# Reading a nanobody's interface with CbpM

Our target is the chaperone modulatory protein CbpM from Gammaproteobacteria, a small protein known for regulating the DnaJ-like co-chaperone CbpA. The sequence we work with may be one domain of it.

Target sequence: MTEHYFKLSLTDICVAVRLPEAVFVELVQHDIVRPLGAEPAQWVFDTSMLAIAQRAARLHRDLELDWAAVAIVEKLIEQREQLQSENQLLRQQLDRFLDESRNF

The binder is a nanobody, a single antibody domain that reaches its target mainly through three loops, CDR1, CDR2 and CDR3. Residues in both chains are numbered straight along the sequence shown, not by an antibody scheme.

Starting nanobody: QVQLVETGGGLVQAGGSLRLSCAASGNISNIVVNGWFRQAPGKQRELVAAIFLSGSLNYADSVKGRFTISRDNTKGSVYLQMNSLKPEDTAVYYCAANSINVDDRAYDYWGRGTQVTVSS

Backbone model:
Amino acid sequence: MTEHYFKLSLTDICVAVRLPEAVFVELVQHDIVRPLGAEPAQWVFDTSMLAIAQRAARLHRDLELDWAAVAIVEKLIEQREQLQSENQLLRQQLDRFLDESRNF
Amino acid sequence: QVQLVETGGGLVQAGGSLRLSCAASGNISNIVVNGWFRQAPGKQRELVAAIFLSGSLNYADSVKGRFTISRDNTKGSVYLQMNSLKPEDTAVYYCAANSINVDDRAYDYWGRGTQVTVSS
């Protein structure tokens, strides 16, 4: 599935989420999104970054958080999601083990 | 929810043309990119062409100058005009879309695919 990703330029992603390019520069500078490429004209985003960018902008706007605070919140959300994914994987492995345990 | 349905595939001789159509239904207002992917037997699925909400177009190097993607924004339909077809263009072609919804989630949508076979 990795080769199924659409690749977006800075202009493409800004139009998609309706944000100014200056906001996206802030998102990259604060490590909220991490495009490939060294400079803004070379940046390549993928579609997984659309949702992150839209949420970050809402946190900034609606909660009046500066970008440094938004970055902390986004990191905490990412960590929570990773823990939830790991929990689901562990439950699936337990269920498969119980299904495979037909003795006893 | 977005549903994508491809039409227009078939058998064609090398050098010929086909036009693929992708009809979209459901909540299509949040789609931010449409595209076509293809998968030949034994190969990985690859991007063929994309059209972005910005109006930008992207093509695989192997199809540049031969294929043209377009979109009817009124109907939400997406088209792939394939000219100068070659046997290596033989594949299942998939219509795809990505959306960004108000719940701050991005969604990928795929059609079932349509077979394109180019005979020599």

Everything here is computed, not measured: the structures are models, and each outcome is a prediction based on how a model scores the interface.

## The site on the target

The site combines a loop near the target's N-terminus with the faces of nearby helices. In the starting model, target Phe6 is the greasy center, touched by binder residues from CDR1, CDR2, CDR3 and the framework. To one side lie target Asp12, Val15 and Ala16, which face CDR1 and CDR2. To the other lies a helix carrying target Thr47, Leu50, Ala51, Gln54, Arg55 and Arg58, which faces CDR3.

So the surface is mixed: an aromatic ring and small nonpolar patches, with an acid at one end and two arginines at the other. We take one candidate at a time, each built on the running best. Try guessing each outcome from the chemistry.

## CDR1 and CDR2 over the N-terminal loop

The first candidate carries two mutations, p.Val33Ile in CDR1 and p.Phe52Tyr in CDR2. If we introduce p.Val33Ile + p.Phe52Tyr, what we will see is tighter predicted binding, a plain gain, and the pair becomes the running best. Binder Val33 packed against target Phe6; Ile33 reaches Leu8 as well. Binder Phe52 lay against target Lys7, Leu8 and Asp12; Tyr52 keeps those contacts, and its side chain adds a hydrogen bond to the backbone of Lys7. More nonpolar surface and one new polar contact may both help, but the two arrived together, so we cannot divide the credit.

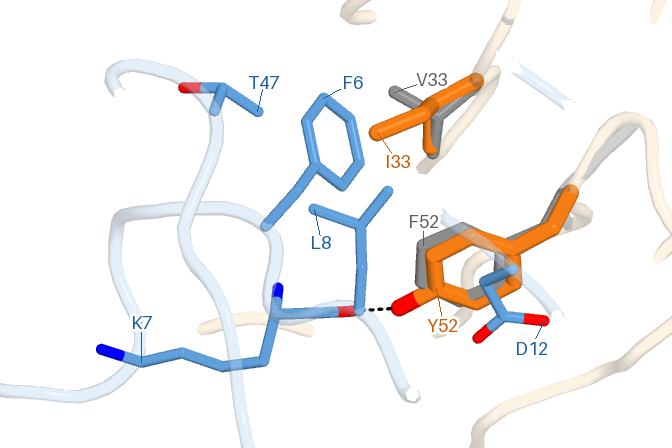
Close-up of p.Val33Ile + p.Phe52Tyr with target Phe6, Lys7, Leu8, Asp12 and Thr47; the old side chains are gray, the new ones orange and the target's residues blue. Only one of the repeated predictions is pictured each time, with dashes for its possible hydrogen bonds; the text counts only contacts that most of the models share.

Now we cut position 52 back to a stub. Outcome of p.Tyr52Ala: it is predicted to leave the complex with the target essentially unchanged, so Tyr52 stays in the running best. Tyr52 had its hydrogen bond to the backbone of target Lys7 and its packing on Lys7, Leu8 and Asp12. Ala52 keeps only the contact with Asp12. The lost contacts would suggest a cost, and the model shows none. Perhaps this side chain contributes less than its contact list implies.

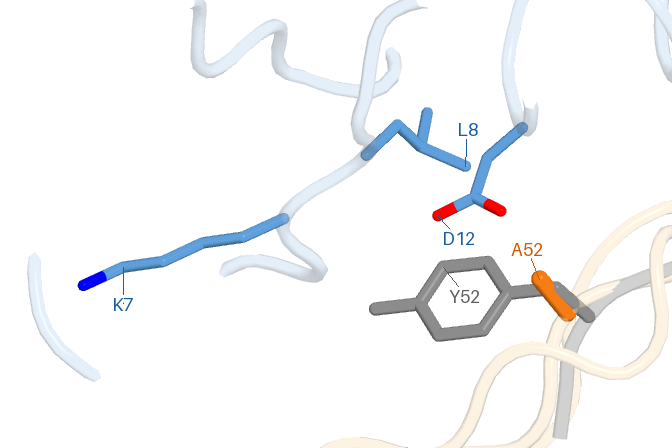
Close-up of p.Tyr52Ala with target Lys7, Leu8 and Asp12.

## CDR3, from its base to its tip

We move to CDR3. Introduced into the running best, p.Ala97Pro produces a large predicted loss in binding to the target, and it is not kept. Binder Ala97 only grazes target Phe6, so there was little direct contact to lose. With Pro97, the model no longer settles on a trustworthy placement, and we should not read contacts from it. A likely reason is proline's rigid ring, which limits the shapes the loop's backbone can adopt.

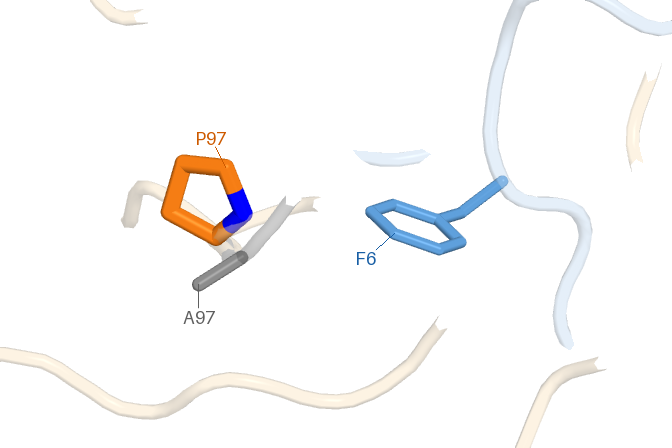
Close-up of p.Ala97Pro, with the variant laid onto the earlier design's pose, and target Phe6.

The same kind of residue now goes in five positions further along. The binder bearing p.Val102Pro outperformed the running best in the prediction, by a plain margin, and it takes over as the running best. Val102 had no steady contact with the target. At Pro102, the binder's own backbone makes a hydrogen bond to target Arg58. Proline may hold this part of the loop in a favorable shape, though the model does not prove that.

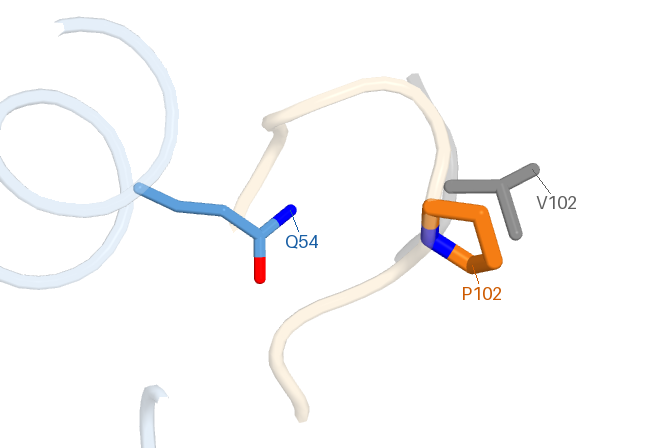
Close-up of p.Val102Pro with target Gln54.

Back to position 97, with a long, flexible side chain this time. If we introduce p.Ala97Met, what we will see is steady predicted binding, and Ala97 remains in place. Both alanine and methionine make only slight contact with target Phe6. Since the larger methionine is tolerated here, the trouble with proline looks more like a matter of backbone shape than of bulk.

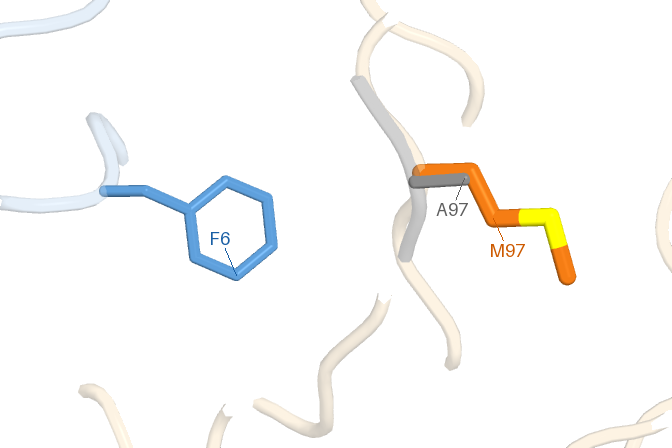
Close-up of p.Ala97Met with target Phe6.

## The small pocket under CDR2 and the charged end under CDR3

In CDR2, binder residue 53 faces the helix that carries target Val15. Outcome of p.Leu53Phe: it is predicted to destabilize the complex with the target, and by a large amount, so Leu53 stays. Leu53 packs on Val15, and so does Phe53. The contact list therefore doesn't explain the drop. A flat, bulkier aromatic ring may simply fit this spot less well than leucine does.

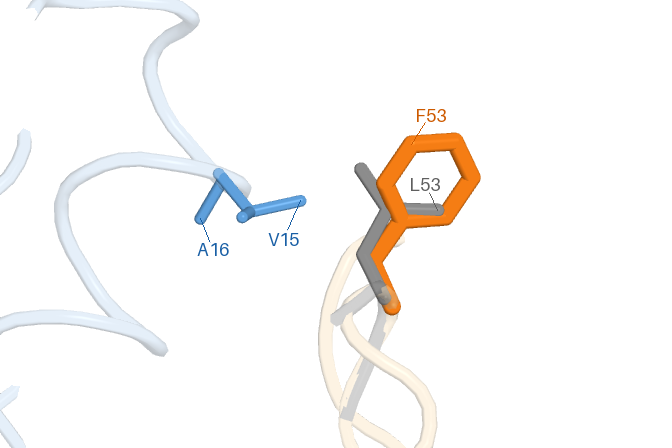
Close-up of p.Leu53Phe with target Val15 and Ala16.

At the other end of the site, binder Asp104 in CDR3 faces the target's arginines. Introduced into the running best, p.Asp104Tyr produces a large predicted loss in binding to the target, and we leave it behind. Asp104 made a salt bridge with target Arg58, a hydrogen bond to Gln54 and packing on Arg55. Tyr104 packs on all three and hydrogen-bonds to Arg58, but the salt bridge is gone. Elsewhere, binder Ile100 loses its packing on target Ala51, and the backbone of binder Asn101 loses its hydrogen bond to Gln54. The likeliest reason is charge: tyrosine brings no negative charge to a patch with two arginines.

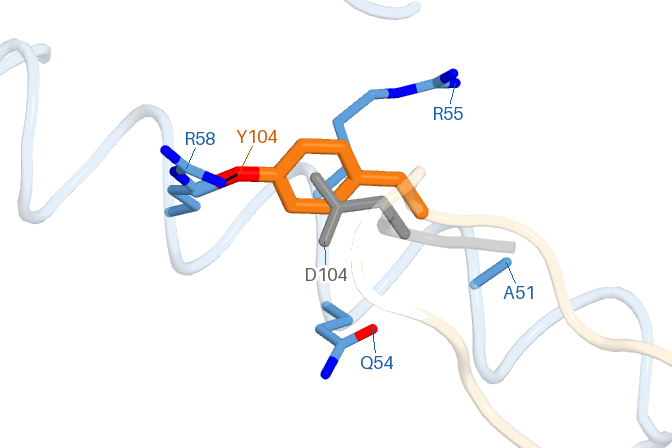
Close-up of p.Asp104Tyr with target Ala51, Gln54, Arg55 and Arg58.

Near the base of CDR3, binder residue 98 sits over target Phe6 and Thr47. The binder bearing p.Asn98Val outperformed the running best in the prediction, again by a plain margin, and becomes the new running best. Asn98 packed on Phe6 and Thr47, and Val98 packs on the same two. A nonpolar side chain probably suits the ring of Phe6 better than a polar amide. There is also a change further off: the side chain of binder Asp108 now hydrogen-bonds to the backbone of target Met1 and Thr2, and to the side chain of Thr2.

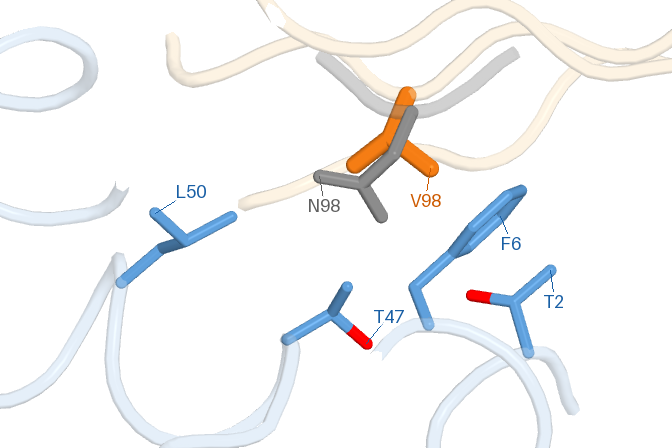
Close-up of p.Asn98Val with target Thr2, Phe6, Thr47 and Leu50.

Return to CDR2, where binder Ser54 sits against the helix. If we introduce p.Ser54Tyr, what we will see is much looser predicted binding, so Ser54 is retained. Ser54 hydrogen-bonds to target Asp12 and packs on Val15. Tyr54 does neither; it lies against target Arg18, and the whole pose shifts. Binder Val32 lets go of target Ala16, Ile33 of Leu8, and Ala50 of Phe6. New contacts appear, with Tyr52 on Val15, Ala96 on Phe6 and Asp108 hydrogen-bonding to Thr47, yet they don't make up the difference. Tyrosine is probably too large for the space that serine fills.

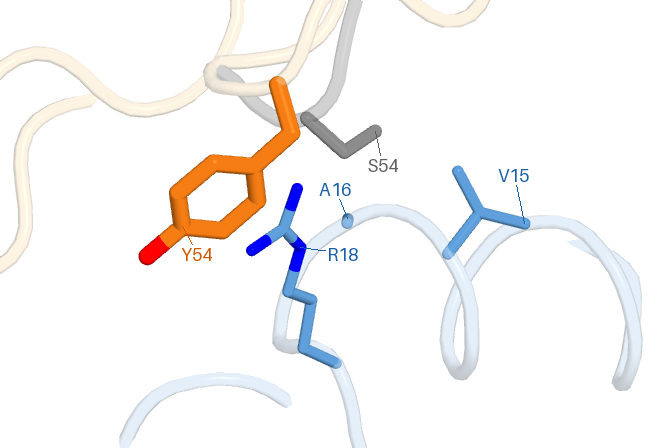
Close-up of p.Ser54Tyr, with the old binder laid onto the new pose, and target Val15, Ala16 and Arg18.

## Around the contacts, loop by loop

Late in CDR3, binder Ala106 lies close to the helix bearing target Thr47 and Ala51. Outcome of p.Ala106Val: it is predicted to leave the complex with the target about as it was, and the running best stands. Ala106 barely reached those two residues, while Val106 packs on Thr47, Leu50 and Ala51. Meanwhile, binder Val98 loses its contact with Thr47, and Asp108 its hydrogen bond to the backbone of Met1. The gains and losses may roughly cancel.

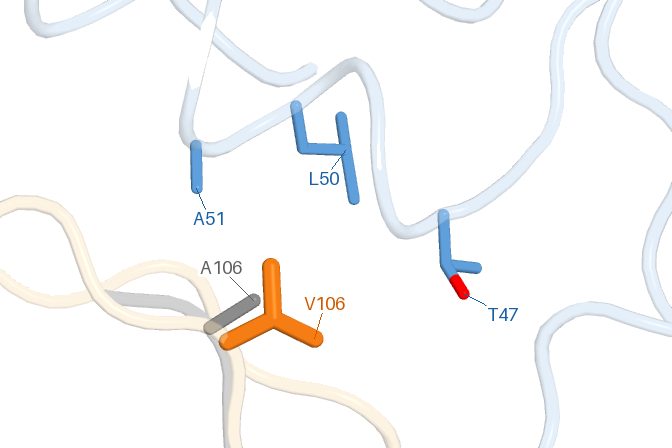
Close-up of p.Ala106Val with target Thr47, Leu50 and Ala51.

Position 52 again, now removing only the hydroxyl. Introduced into the running best, p.Tyr52Phe produces no real net change in predicted binding to the target, and Tyr52 is kept. Tyr52 packs on target Phe6 and Asp12, and its side chain hydrogen-bonds to the backbone of Lys7. Phe52 gives up that bond, holds Phe6 and Asp12, and adds Leu8. Asp108 also loses its bond to the backbone of Met1. As with alanine, the bond to Lys7 looks dispensable.

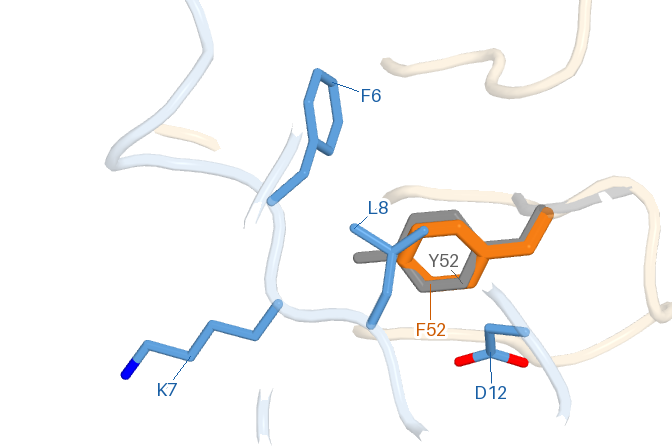
Close-up of p.Tyr52Phe with target Phe6, Lys7, Leu8 and Asp12.

The next candidate pairs p.Ser29Asp in CDR1 with p.Ala106Val in CDR3. The binder bearing both performed much like the running best in the prediction, and neither is carried forward. Residue 29 has no steady contact with the target, as serine or as aspartate. Val106 once more packs on target Thr47, Leu50 and Ala51. That extra packing again brings no visible benefit, which agrees with the result for Val106 alone.

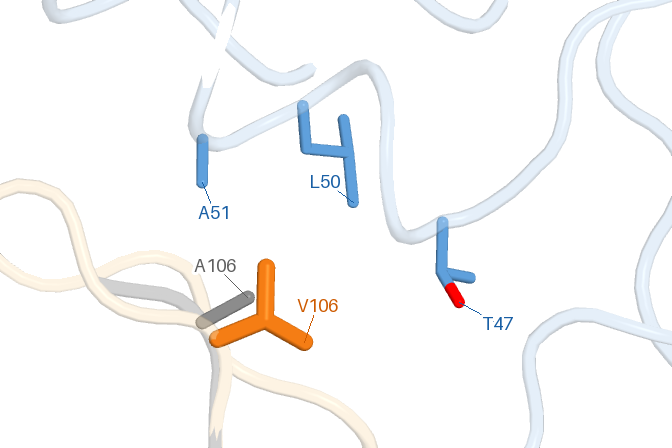
Close-up of p.Ala106Val, from the candidate that also carries p.Ser29Asp, with target Thr47, Leu50 and Ala51.

Binder Ile100 sits in the middle of CDR3, over the nonpolar stretch of the helix. If we introduce p.Ile100Leu, what we will see is steady predicted binding, and Ile100 stays. Ile100 packs on target Leu50, Ala51 and Gln54; Leu100 keeps all three and adds Val17. Against that, Val98 loses Thr47 and Asp108 loses the backbone of Met1. The two side chains are equally greasy and similar in size, so a near tie is reasonable.

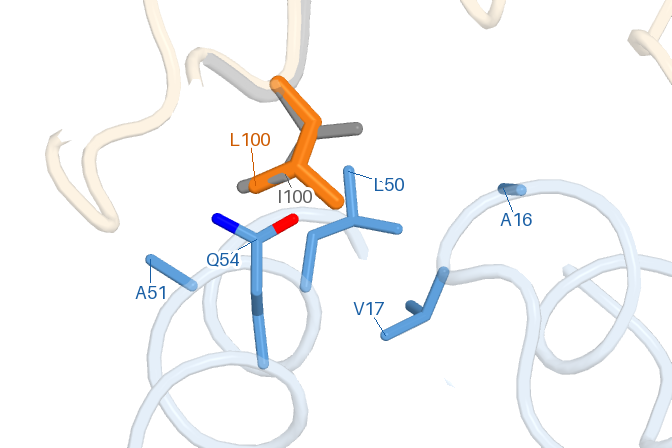
Close-up of p.Ile100Leu with target Ala16, Val17, Leu50, Ala51 and Gln54.

Next door is binder Asn101. Outcome of p.Asn101Asp: the complex with the target is predicted to stay about as stable as before, and Asn101 remains. The contact here is a hydrogen bond from the binder's backbone to target Gln54, and it is present with either residue. Because the side chain isn't making that bond, changing it probably matters little.

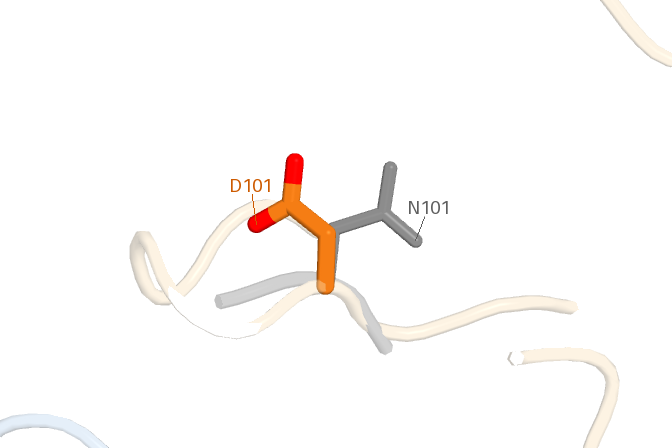
Close-up of p.Asn101Asp, where no target residue is close enough to be drawn.

One more look at position 52, this time with a positive charge. Introduced into the running best, p.Tyr52Arg produces a large predicted loss in binding to the target, and it is set aside. On paper, Arg52 looks well placed: it forms a salt bridge with target Asp12, still packs there, and keeps the side-chain hydrogen bond to the backbone of Lys7. It loses the packing on Phe6, and Asp108 loses its bond to the backbone of Met1. The contacts don't settle the matter, but a positive charge beside target Lys7 may be unwelcome.

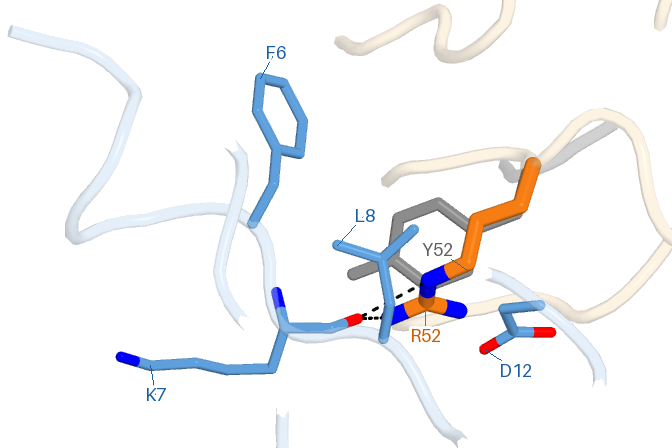
Close-up of p.Tyr52Arg with target Phe6, Lys7, Leu8 and Asp12.

Another CDR2 pair follows, p.Tyr52Phe + p.Asn58Asp. The binder bearing these mutations performed about like the running best in the prediction, so neither is adopted. Phe52 packs on target Leu8 and Asp12, without the contact with Phe6 or the bond to Lys7. Residue 58 has no steady contact with the target before or after, which may be why its new charge leaves little trace.

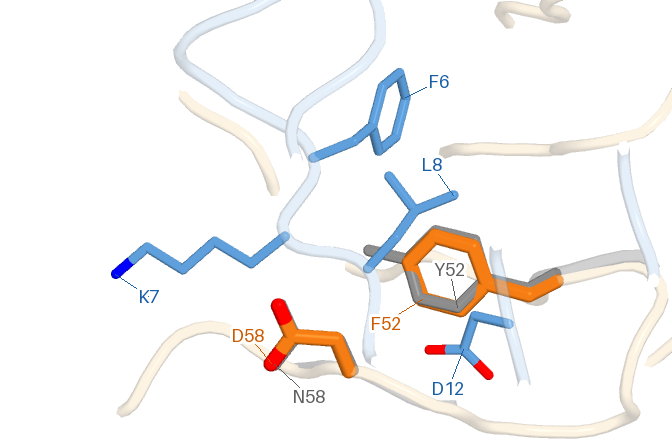
Close-up of p.Tyr52Phe + p.Asn58Asp with target Phe6, Lys7, Leu8 and Asp12.

In CDR1, we try a polar residue at position 28. If we introduce p.Ile28Thr, what we will see is steady predicted binding, and Ile28 is kept. Neither side chain holds a steady contact with the target, so a small effect is what we might expect.

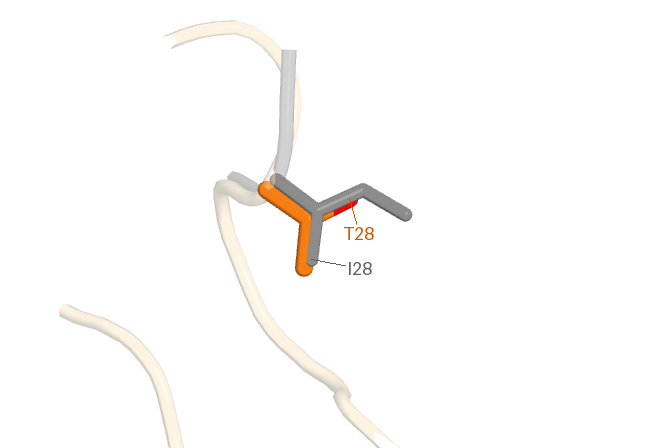
Close-up of p.Ile28Thr, where no target residue is close enough to be drawn.

And in CDR3, we exchange one positively charged residue for another. Outcome of p.Arg105Lys: it is predicted to leave the complex with the target nearly unchanged, and Arg105 stays. Both residues merely brush target Ala51, and the charge is the same.

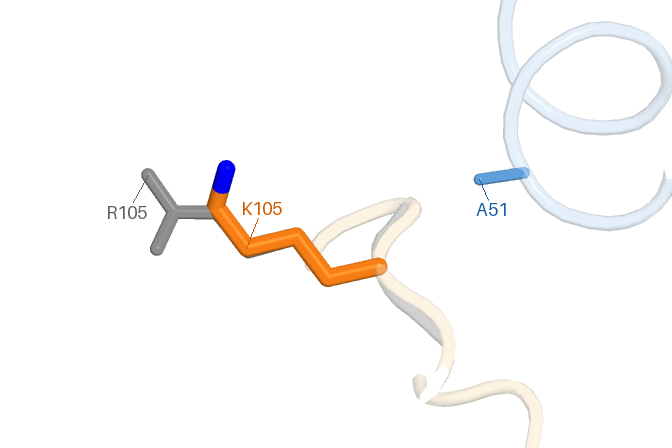
Close-up of p.Arg105Lys with target Ala51.

## The whole interface

That was the last candidate. The overall best is the running best that took in p.Asn98Val, and it differs from the start by p.Val33Ile, p.Phe52Tyr, p.Asn98Val and p.Val102Pro. It is predicted to bind far better than the starting nanobody, with a confident modelled interface.

Final nanobody: QVQLVETGGGLVQAGGSLRLSCAASGNISNIVINGWFRQAPGKQRELVAAIYLSGSLNYADSVKGRFTISRDNTKGSVYLQMNSLKPEDTAVYYCAAVSINPDDRAYDYWGRGTQVTVSS

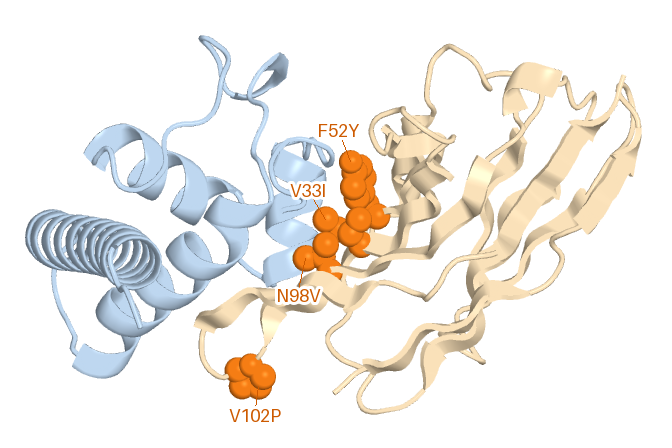
The whole final complex, with the target in pale blue, the binder in pale orange, and the side chains that differ from the start as orange spheres.

## What this target wants from a binder

The predictions favor a nonpolar center over target Phe6. Binder Val98 serves there better than asparagine, and Ile33 adds contact with Leu8, though its share of the first gain remains unproven because it came with Tyr52.

Against the helix with target Asp12 and Val15, they favor compact side chains: leucine at 53 rather than phenylalanine, and serine at 54 rather than tyrosine. Position 52 is more forgiving. Tyrosine, phenylalanine and alanine come out about level, while arginine is costly despite its salt bridge.

Beside target Arg55 and Arg58, the binder needs a negative charge, and Asp104 provides it. Over target Leu50 and Ala51, isoleucine or leucine at 100 serves equally well. Extra packing from valine at 106 brings no predicted gain.

Proline depends on its place: favored at 102, strongly disfavored at 97. And where a side chain has no steady contact, as at 28, or where only the backbone makes the bond, as at 101, the swaps tried here change little. Contact lists are a guide, not a verdict, and only an experiment can tell us whether any of these designs binds.